The target was an alpha/beta hydrolase family protein from an unclassified Gordonia, or possibly one domain of it. Its site combined a beta strand available for backbone pairing, hydrophobic helix faces and the surrounding loops. The starting design was a 64-residue minibinder that met this site with three strands.

Target sequence: EYRRVDLDGGGRSGGGWPQTGRDVLAALAALDGPVAEQLGLAGIAVDRRDVAVVGHSAGGQLAVWAVAHLGARTQRHRITTVVPQSAVLDFTVPDVRDKASVVALLGATYAEAPQRYRDASPAHGPISDALIAVVHTTQDQSVPVERSRQYVQTMAERGQRVTLTEVPGDHAAFLDLRSAAHRQTLRTLGR

Starting binder: MEEVLLVIRISSGGFEISIEVYRLRTDDGRERLYLAISPDPDLPPPPRHVPVDADGRRIEIERL

Co-folded model of the target and the binder:
Amino acid sequence: EYRRVDLDGGGRSGGGWPQTGRDVLAALAALDGPVAEQLGLAGIAVDRRDVAVVGHSAGGQLAVWAVAHLGARTQRHRITTVVPQSAVLDFTVPDVRDKASVVALLGATYAEAPQRYRDASPAHGPISDALIAVVHTTQDQSVPVERSRQYVQTMAERGQRVTLTEVPGDHAAFLDLRSAAHRQTLRTLGR
Amino acid sequence: MEEVLLVIRISSGGFEISIEVYRLRTDDGRERLYLAISPDPDLPPPPRHVPVDADGRRIEIERL
Repeated sequence: EYRRVDLDGGGRSGGGWPQTGRDVLAALAALDGPVAEQLGLAGIAVDRRDVAVVGHSAGGQLAVWAVAHLGARTQRHRITTVVPQSAVLDFTVPDVRDKASVVALLGATYAEAPQRYRDASPAHGPISDALIAVVHTTQDQSVPVERSRQYVQTMAERGQRVTLTEVPGDHAAFLDLRSAAHRQTLRTLGR
Repeated sequence: MEEVLLVIRISSGGFEISIEVYRLRTDDGRERLYLAISPDPDLPPPPRHVPVDADGRRIEIERL
């Protein structure tokens, strides 16, 4: 049996930013709620003070952004690790900001809303107590590994606990359960 | 290895985002909760085992 939790942020305006980010925040917080407990979390032997969040590509942007804006915790859970996988972490970079998928996510062009692009970019966002364990594939032609190298350097200088592991593979390698990228993700999560 | 405990689905502005909640046993025997945020809007969506509710900004929590 399935139960639905309606999270309505007031008006039903179109998508874009920050509405999409706030909805992810609300979804993460829903793990504290009675519906999540009733459906699966009650009686599960897990350490709620050691939660990890993983996201691939744009999902990695959402993962890092949301955890930072939660302060790496909800009322009942502490998030200790975030694993962005070949992720888009700075939407202000010229090659990135003009992509149709980025314009669609943010609901505006960079020229129309430069601060929104900064606000949506983990590279320009808050620091959290979580470890950001970046994993990036070295033959990635969609998101070059150099993006993660720069992100890690910048965020380490800002005091964020952050690491980079580079692995062989292309952008989609994380989706193949037998790949080095997937195996590295599991090793990172198993620490 | 990991077991999907529940899925939280978000329909926001024409985007569909899923958060899969897993239990994973760590190398030292701890039980860890981890959340996978997908799909990537630049990749085809993965196959679904439950219908997505497209009635605006609903979050659907379900047990798999």

All structures and outcomes here were computed, and none was tested in the laboratory. Each candidate was built on the baseline, the best design up to that point, and compared with it.

The first candidate swapped binder Ile17 to Trp in the second strand, where isoleucine had rested against target Leu62. This was expected to make little difference. The binder shifted, the tryptophan met target Thr20 instead, and binder Glu2 gained a hydrogen bond to target His182. The gains may simply have offset the loss.

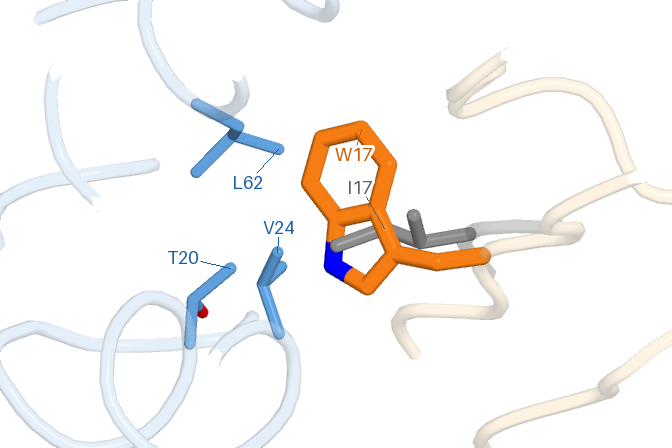
Ile17 to Trp with target Thr20, Val24 and Leu62, showing the old side chain in gray, the new one in orange and target residues in blue. Throughout, dashed lines are the polar contacts of just the one model drawn; the text goes by what most predictions agree on, which may be fewer bonds.

The next candidate combined Val21 to Leu, Leu33 to Asp, Ile61 to Arg and Glu62 to Trp. Leu33, in the third strand, had packed against target Val51 and paired backbones with Ala52. Ile61 had grazed target Arg3, and the other two had no lasting partner. The set was expected to hurt badly. Asp33 kept the pairing but lost the packing, and the binder moved. Charge in a hydrophobic spot was a plausible cause, although that swap was not tested alone.

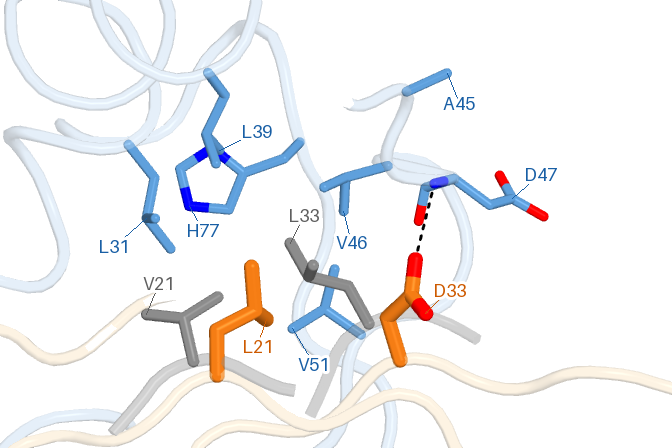
Leu33 to Asp and Val21 to Leu, with target Leu39, Val46 and Val51.

Binder Tyr34 to His changed a third-strand residue that lay against target Ala52, Val54 and Leu189. On its own, it was expected to hurt severely. Histidine still reached Val54 and Leu189 but lost Ala52, and the pose changed. The smaller, more polar ring probably covered this hydrophobic patch less well.

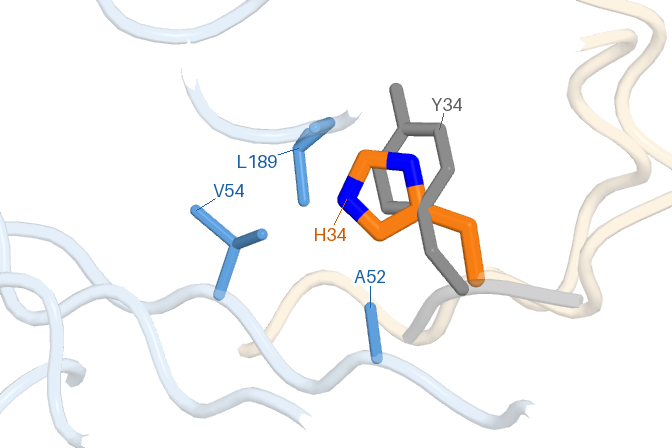
Tyr34 to His, with target Ala52, Val54 and Leu189.

In a binder loop, Ile61 to Met replaced a residue that only brushed target Arg3. The swap was expected neither to help nor to hurt. Methionine found no stable partner, suggesting that the position contributed little in this pose.

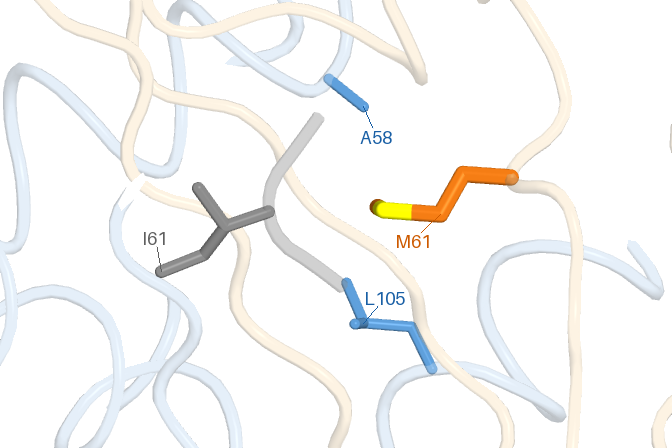
Ile61 to Met, with target Ala58 and Leu105 and the old binder overlaid on the new pose.

Gly13 to Ala, Glu31 to Val, Arg32 to Leu and Leu35 to Arg came together. Binder Gly13 had skimmed target Gly14, and Glu31 had paired with the backbone of target Asp47. Arg32 had formed a salt bridge to target Asp50 and hydrogen bonds to Thr80, Thr81 and Leu189, while Leu35 had touched target Leu31 and paired with Ala52 and Val54. These swaps were expected to hurt greatly, and the binder could no longer be placed reliably. Removing the arginine's polar network or burying a new charge could each have contributed.

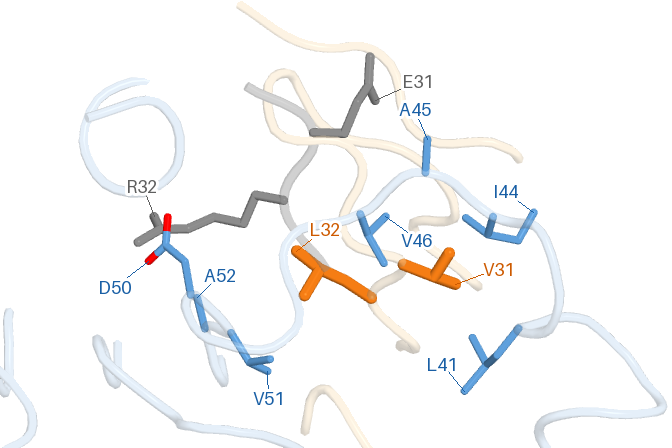
Arg32 to Leu and Glu31 to Val, overlaid on the earlier pose, with target Val46, Asp50 and Ala52.

Binder Phe15 to Arg removed a second-strand ring that sat against target Ala104 and Leu105. This was expected to help, and the candidate became the baseline. Arginine itself held no steady contact, but the binder resettled: Glu2 hydrogen-bonded to target His182, Leu6 met target Val5, and Gly13 paired with target Gly11. The benefit may have come from this repositioning.

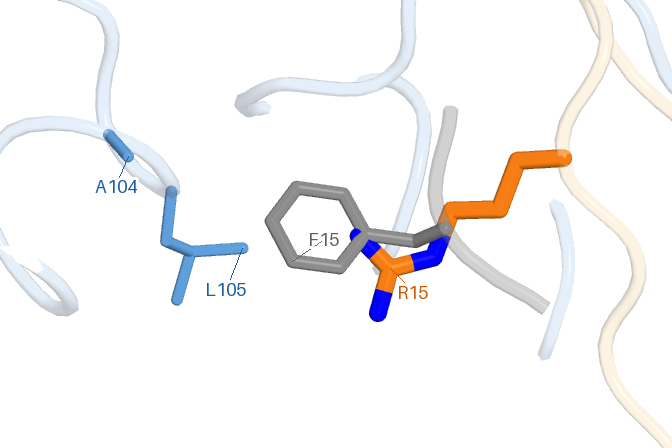
Phe15 to Arg, with target Ala104 and Leu105.

In the binder's first strand, Leu6 to Tyr enlarged a residue nestled among target Arg3, Val5 and Val35. The swap was expected to hurt. Tyrosine reached target Gln38 and Leu39 instead, and binder Val7 lost its backbone pairing with target Arg3. The bulkier ring seemingly disturbed the strand's alignment.

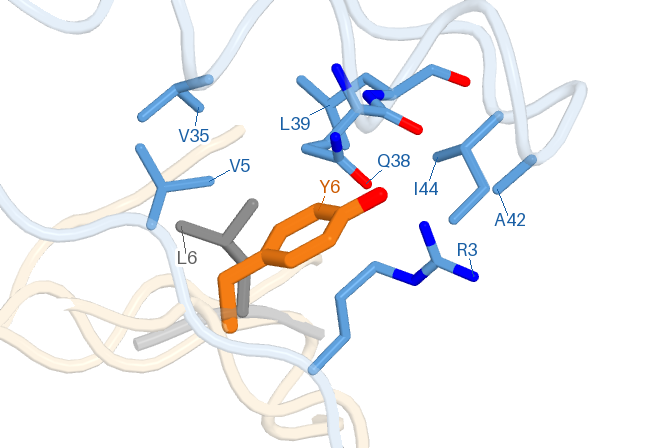
Leu6 to Tyr, with target Arg3, Val5, Val35, Gln38 and Leu39.

Another candidate carried Ile8 to Asp, Ile17 to Val, Arg32 to Ser and Leu33 to Phe. Ile8 had packed against target Leu7, Ala27 and Val35, while Ile17 made only glancing contacts. Arg32 had held target Asp50, and Leu33 had touched target Leu39 and Val46. The combination was expected to hurt heavily, and no dependable pose emerged. Charge among hydrophobic neighbors and the loss of a salt-bridging arginine were both possible causes.

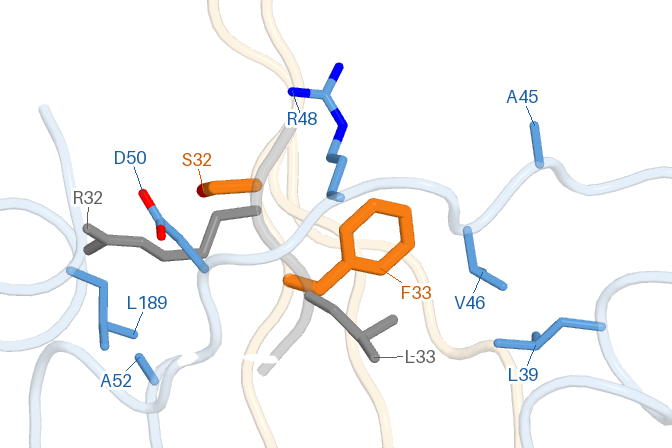
Leu33 to Phe and Arg32 to Ser, with target Leu39, Val46, Asp50 and Leu189.

Leu5 to Phe, Ser11 to Phe, Ile17 to Val and Arg30 to Gly followed. Leu5 had lain against target Leu39 and Ile44, and Ser11 had paired with target Leu7 and Gly9. Ile17 had grazed the helix around target Asp23, and Arg30 had formed a salt bridge to target Asp50. Together they were expected to hurt a great deal. The binder's placement became uncertain, so crowding by the new rings and loss of the salt bridge remained guesses.

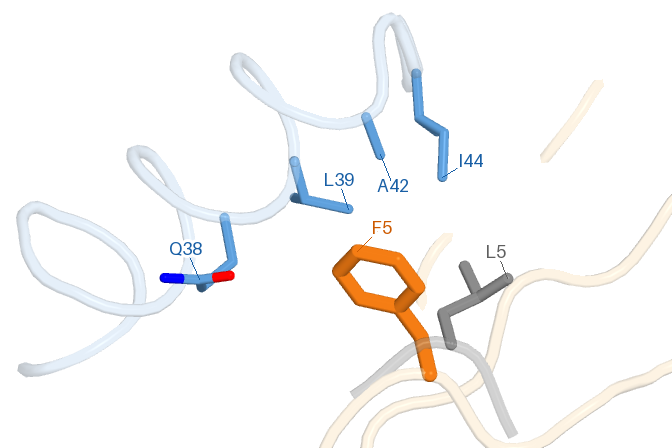
Leu5 to Phe, with target Gln38, Leu39, Ala42 and Ile44.

The next set was Glu2 to Phe, Leu5 to Pro, Tyr34 to His and Ala36 to Pro. Glu2 had contacted target His182 and Leu186, and Leu5 target Leu39 and Ile44. Tyr34 had covered the patch around target Val54, which Ala36 just reached. This too was expected to hurt severely, and it left no trustworthy pose. His34 had already fared poorly alone, and prolines, which lack a backbone NH, may also have disrupted the strands.

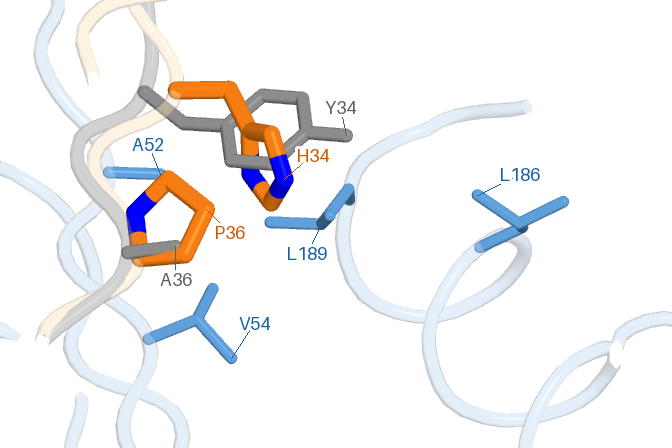
Tyr34 to His and Ala36 to Pro, with target Ala52, Val54, Leu186 and Leu189.

Binder Leu33 to Pro altered a residue that touched target Leu39 and Val46 and paired with Ala52. It was expected to hurt. Proline retained a backbone bond to Ala52 and packed against target Val46, Asp47 and Val51, but the binder shifted and its Glu2 lost target His182. The rigid ring may have strained the strand.

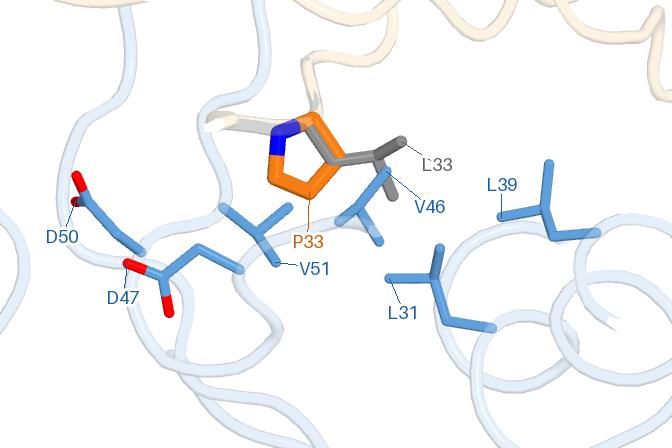
Leu33 to Pro, with target Leu39, Val46, Asp47 and Val51.

Val4 to Leu, Gly13 to Asp, Ile37 to Met and Asp40 to Met were tried jointly. Val4 had touched target Tyr2, Gly13 had paired with target Gly11 and Gly14, and Asp40 had met target Ala58. Ile37 had sat among target Val53, Leu62 and Ala63. Little net change was expected. Met37 added target Val24, Gly59 and a backbone bond to His56, while the other three lost most or all of their contacts, perhaps cancelling that gain.

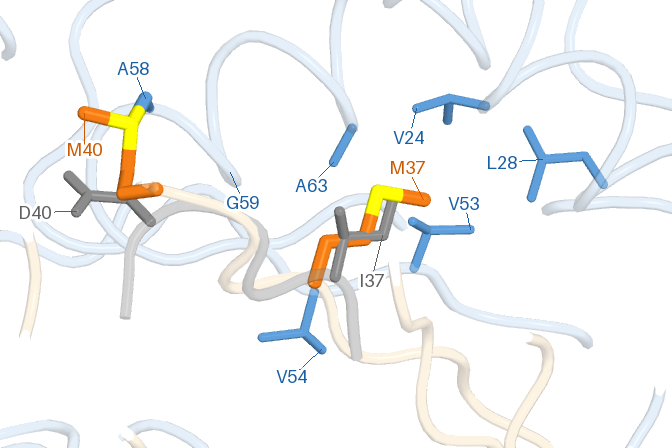
Ile37 to Met and Asp40 to Met, with target Val24, Val53, Ala58, Gly59 and Ala63.

Binder Leu35 to Ile reshaped a side chain resting on target Leu31, at a position paired with Ala52 and Val54. The change was expected to hurt. Isoleucine kept those contacts and added target Leu28 and Val53, but the binder moved and its first strand lost packing against target Val5 and Leu7. Branching closer to the backbone may have improved local packing at the expense of the wider fit.

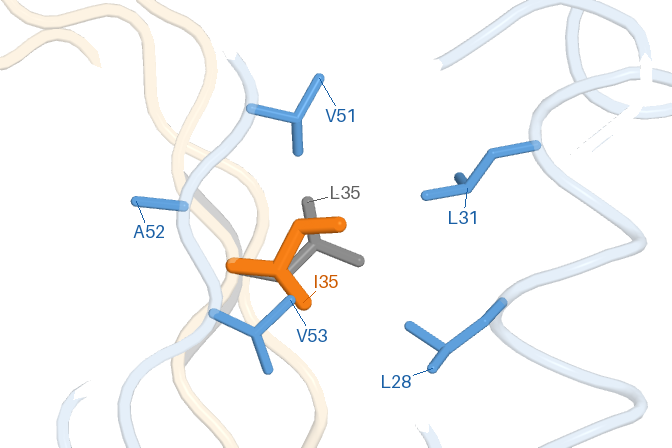
Leu35 to Ile, with target Leu28, Leu31 and Val53.

A further candidate joined Gly14 to Glu, Arg15 to Phe, Ala36 to Asp and Pro39 to Leu. The first two had lacked steady partners, Ala36 had brushed target Val54, and Pro39 had touched target Gly59. The set was expected to help, and all four swaps entered the baseline. In a shifted pose, binder Glu14 met target Gly14, and the restored Phe15 lay against target Gly15, Ala104 and Leu105. Binder Leu39 reached target Ala58 and Leu62, while Asp36 made only light contact. Broader hydrophobic packing was a likely reason, but no single swap could be credited.

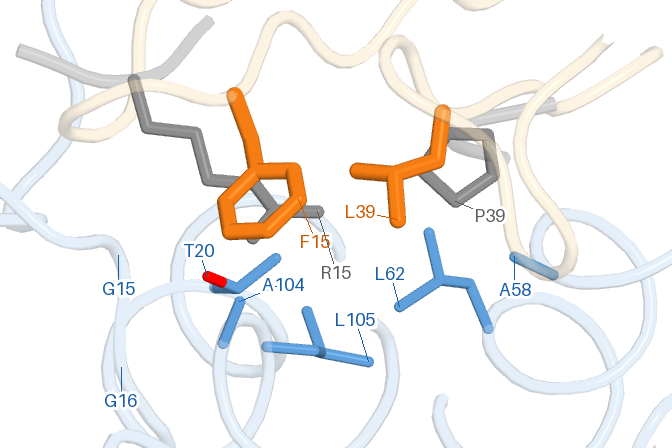
Arg15 to Phe and Pro39 to Leu, with target Gly15, Ala58, Leu62, Ala104 and Leu105 and the old binder overlaid on the new pose.

Arg58 to Tyr changed a binder loop residue in faint contact with target Gln141. This swap was expected to hurt. Tyrosine grazed target Arg3 instead, and the binder's first strand lost packing against target Tyr2 and Arg3. The cost probably lay in that rearrangement.

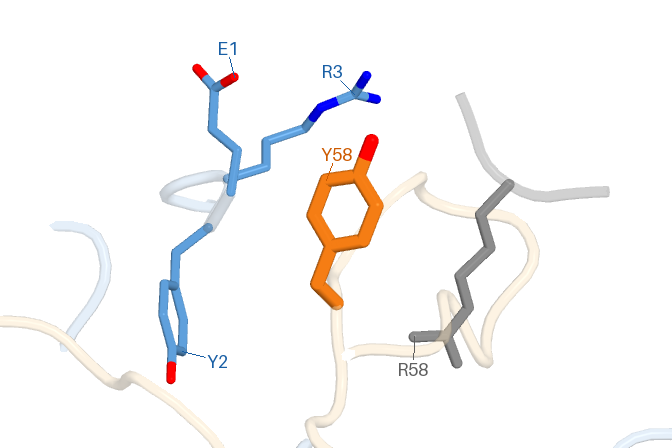
Arg58 to Tyr, with target Glu1, Tyr2 and Arg3 and the old binder overlaid on the new pose.

Phe15 to Tyr, Ile19 to Leu, Tyr34 to Arg and Asp42 to Asn came next. Phe15 and Tyr34 had occupied their hydrophobic patches, Ile19 had skimmed target Ala27, and Asp42 had hydrogen-bonded to the backbone of target Ala58. The group was expected to hurt. Leu19 settled against Ala27, but Tyr15 lost target Ala104 and Leu105, Arg34 lost target Ala52, and Asn42 had no stable partner. Binder Leu43 also let go of target Ser57, Ala58 and Phe91. Any of these losses could have mattered.

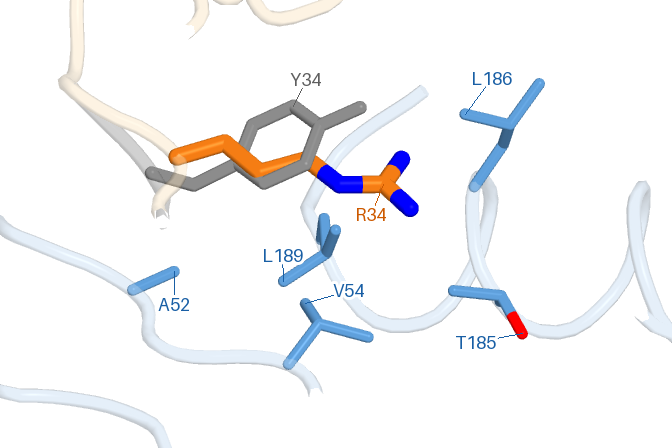
Tyr34 to Arg, with target Ala52, Val54 and Leu189.

Binder Ile61 to Leu revisited a loop residue that now rested on target Gln141 and Ser142. No appreciable effect was expected. Leucine lost both contacts while binder Leu5 gained backbone pairing with target Arg3, so the loop packing appeared replaceable.

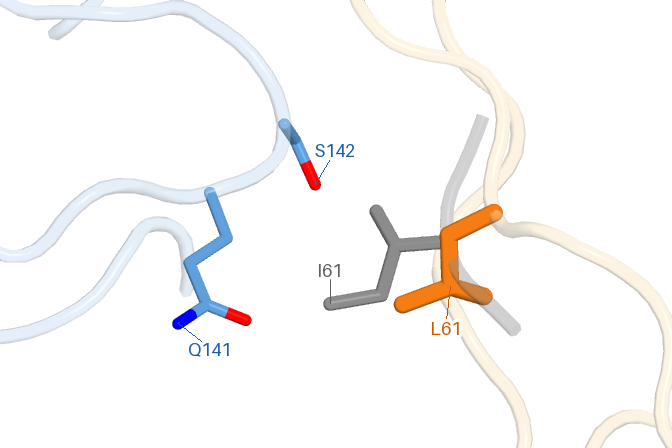
Ile61 to Leu, with target Gln141 and Ser142.

Glu62 to Asp shortened a binder side chain that touched target Lys99 and hydrogen-bonded to Ser101. The swap was expected to leave things much as they were. Aspartate held neither partner, suggesting that those contacts added little.

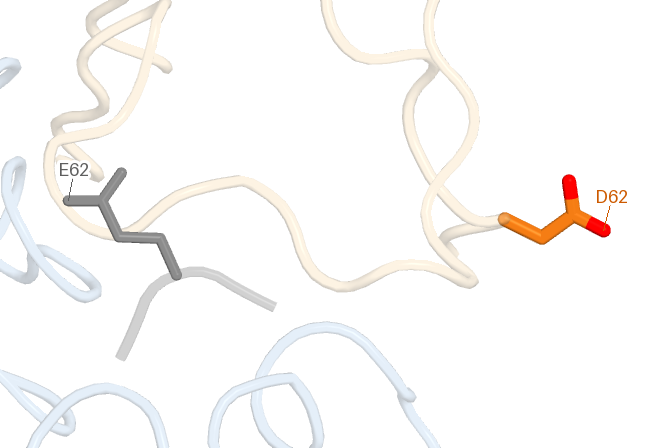
Glu62 to Asp, with the old binder overlaid on the new pose.

The best design overall carried Gly14 to Glu, Ala36 to Asp and Pro39 to Leu, with position 15 back at its original phenylalanine. Relative to the start, these swaps together were expected to help greatly, and the interface was predicted with confidence.

Final binder: MEEVLLVIRISSGEFEISIEVYRLRTDDGRERLYLDISLDPDLPPPPRHVPVDADGRRIEIERL

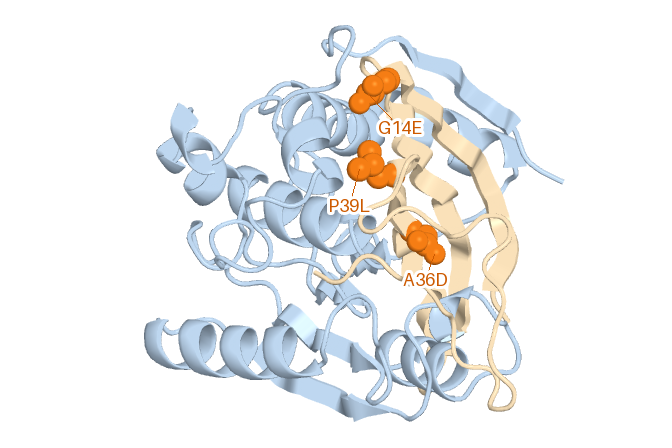
The final complex, with the target in pale blue, the binder in pale orange and side chains that differ from the start as orange spheres.

The predictions favored a binder that paired backbones with two target segments: its first strand along target Arg3 to Gly9, and its third along target Asp47 to Val54. On the third strand they favored Leu33, Leu35 and a hydrophobic residue at 37, with Tyr34 covering target Ala52, Val54 and Leu189. Leucine suited binder position 6 better than tyrosine. The best design also kept Arg30 and Arg32 beside target Asp50 and placed Phe15 and Leu39 against target helices, although the benefit of each was never isolated.

Binder positions 61 and 62 tolerated conservative swaps. The predictions disfavored proline at 33, histidine at 34 and, on the weaker evidence of combined swaps, charges at hydrophobic positions 8, 33 and 35 or removal of the two arginines. They also tended to disfavor swaps that loosened the first strand, even when the new side chain gained contacts of its own.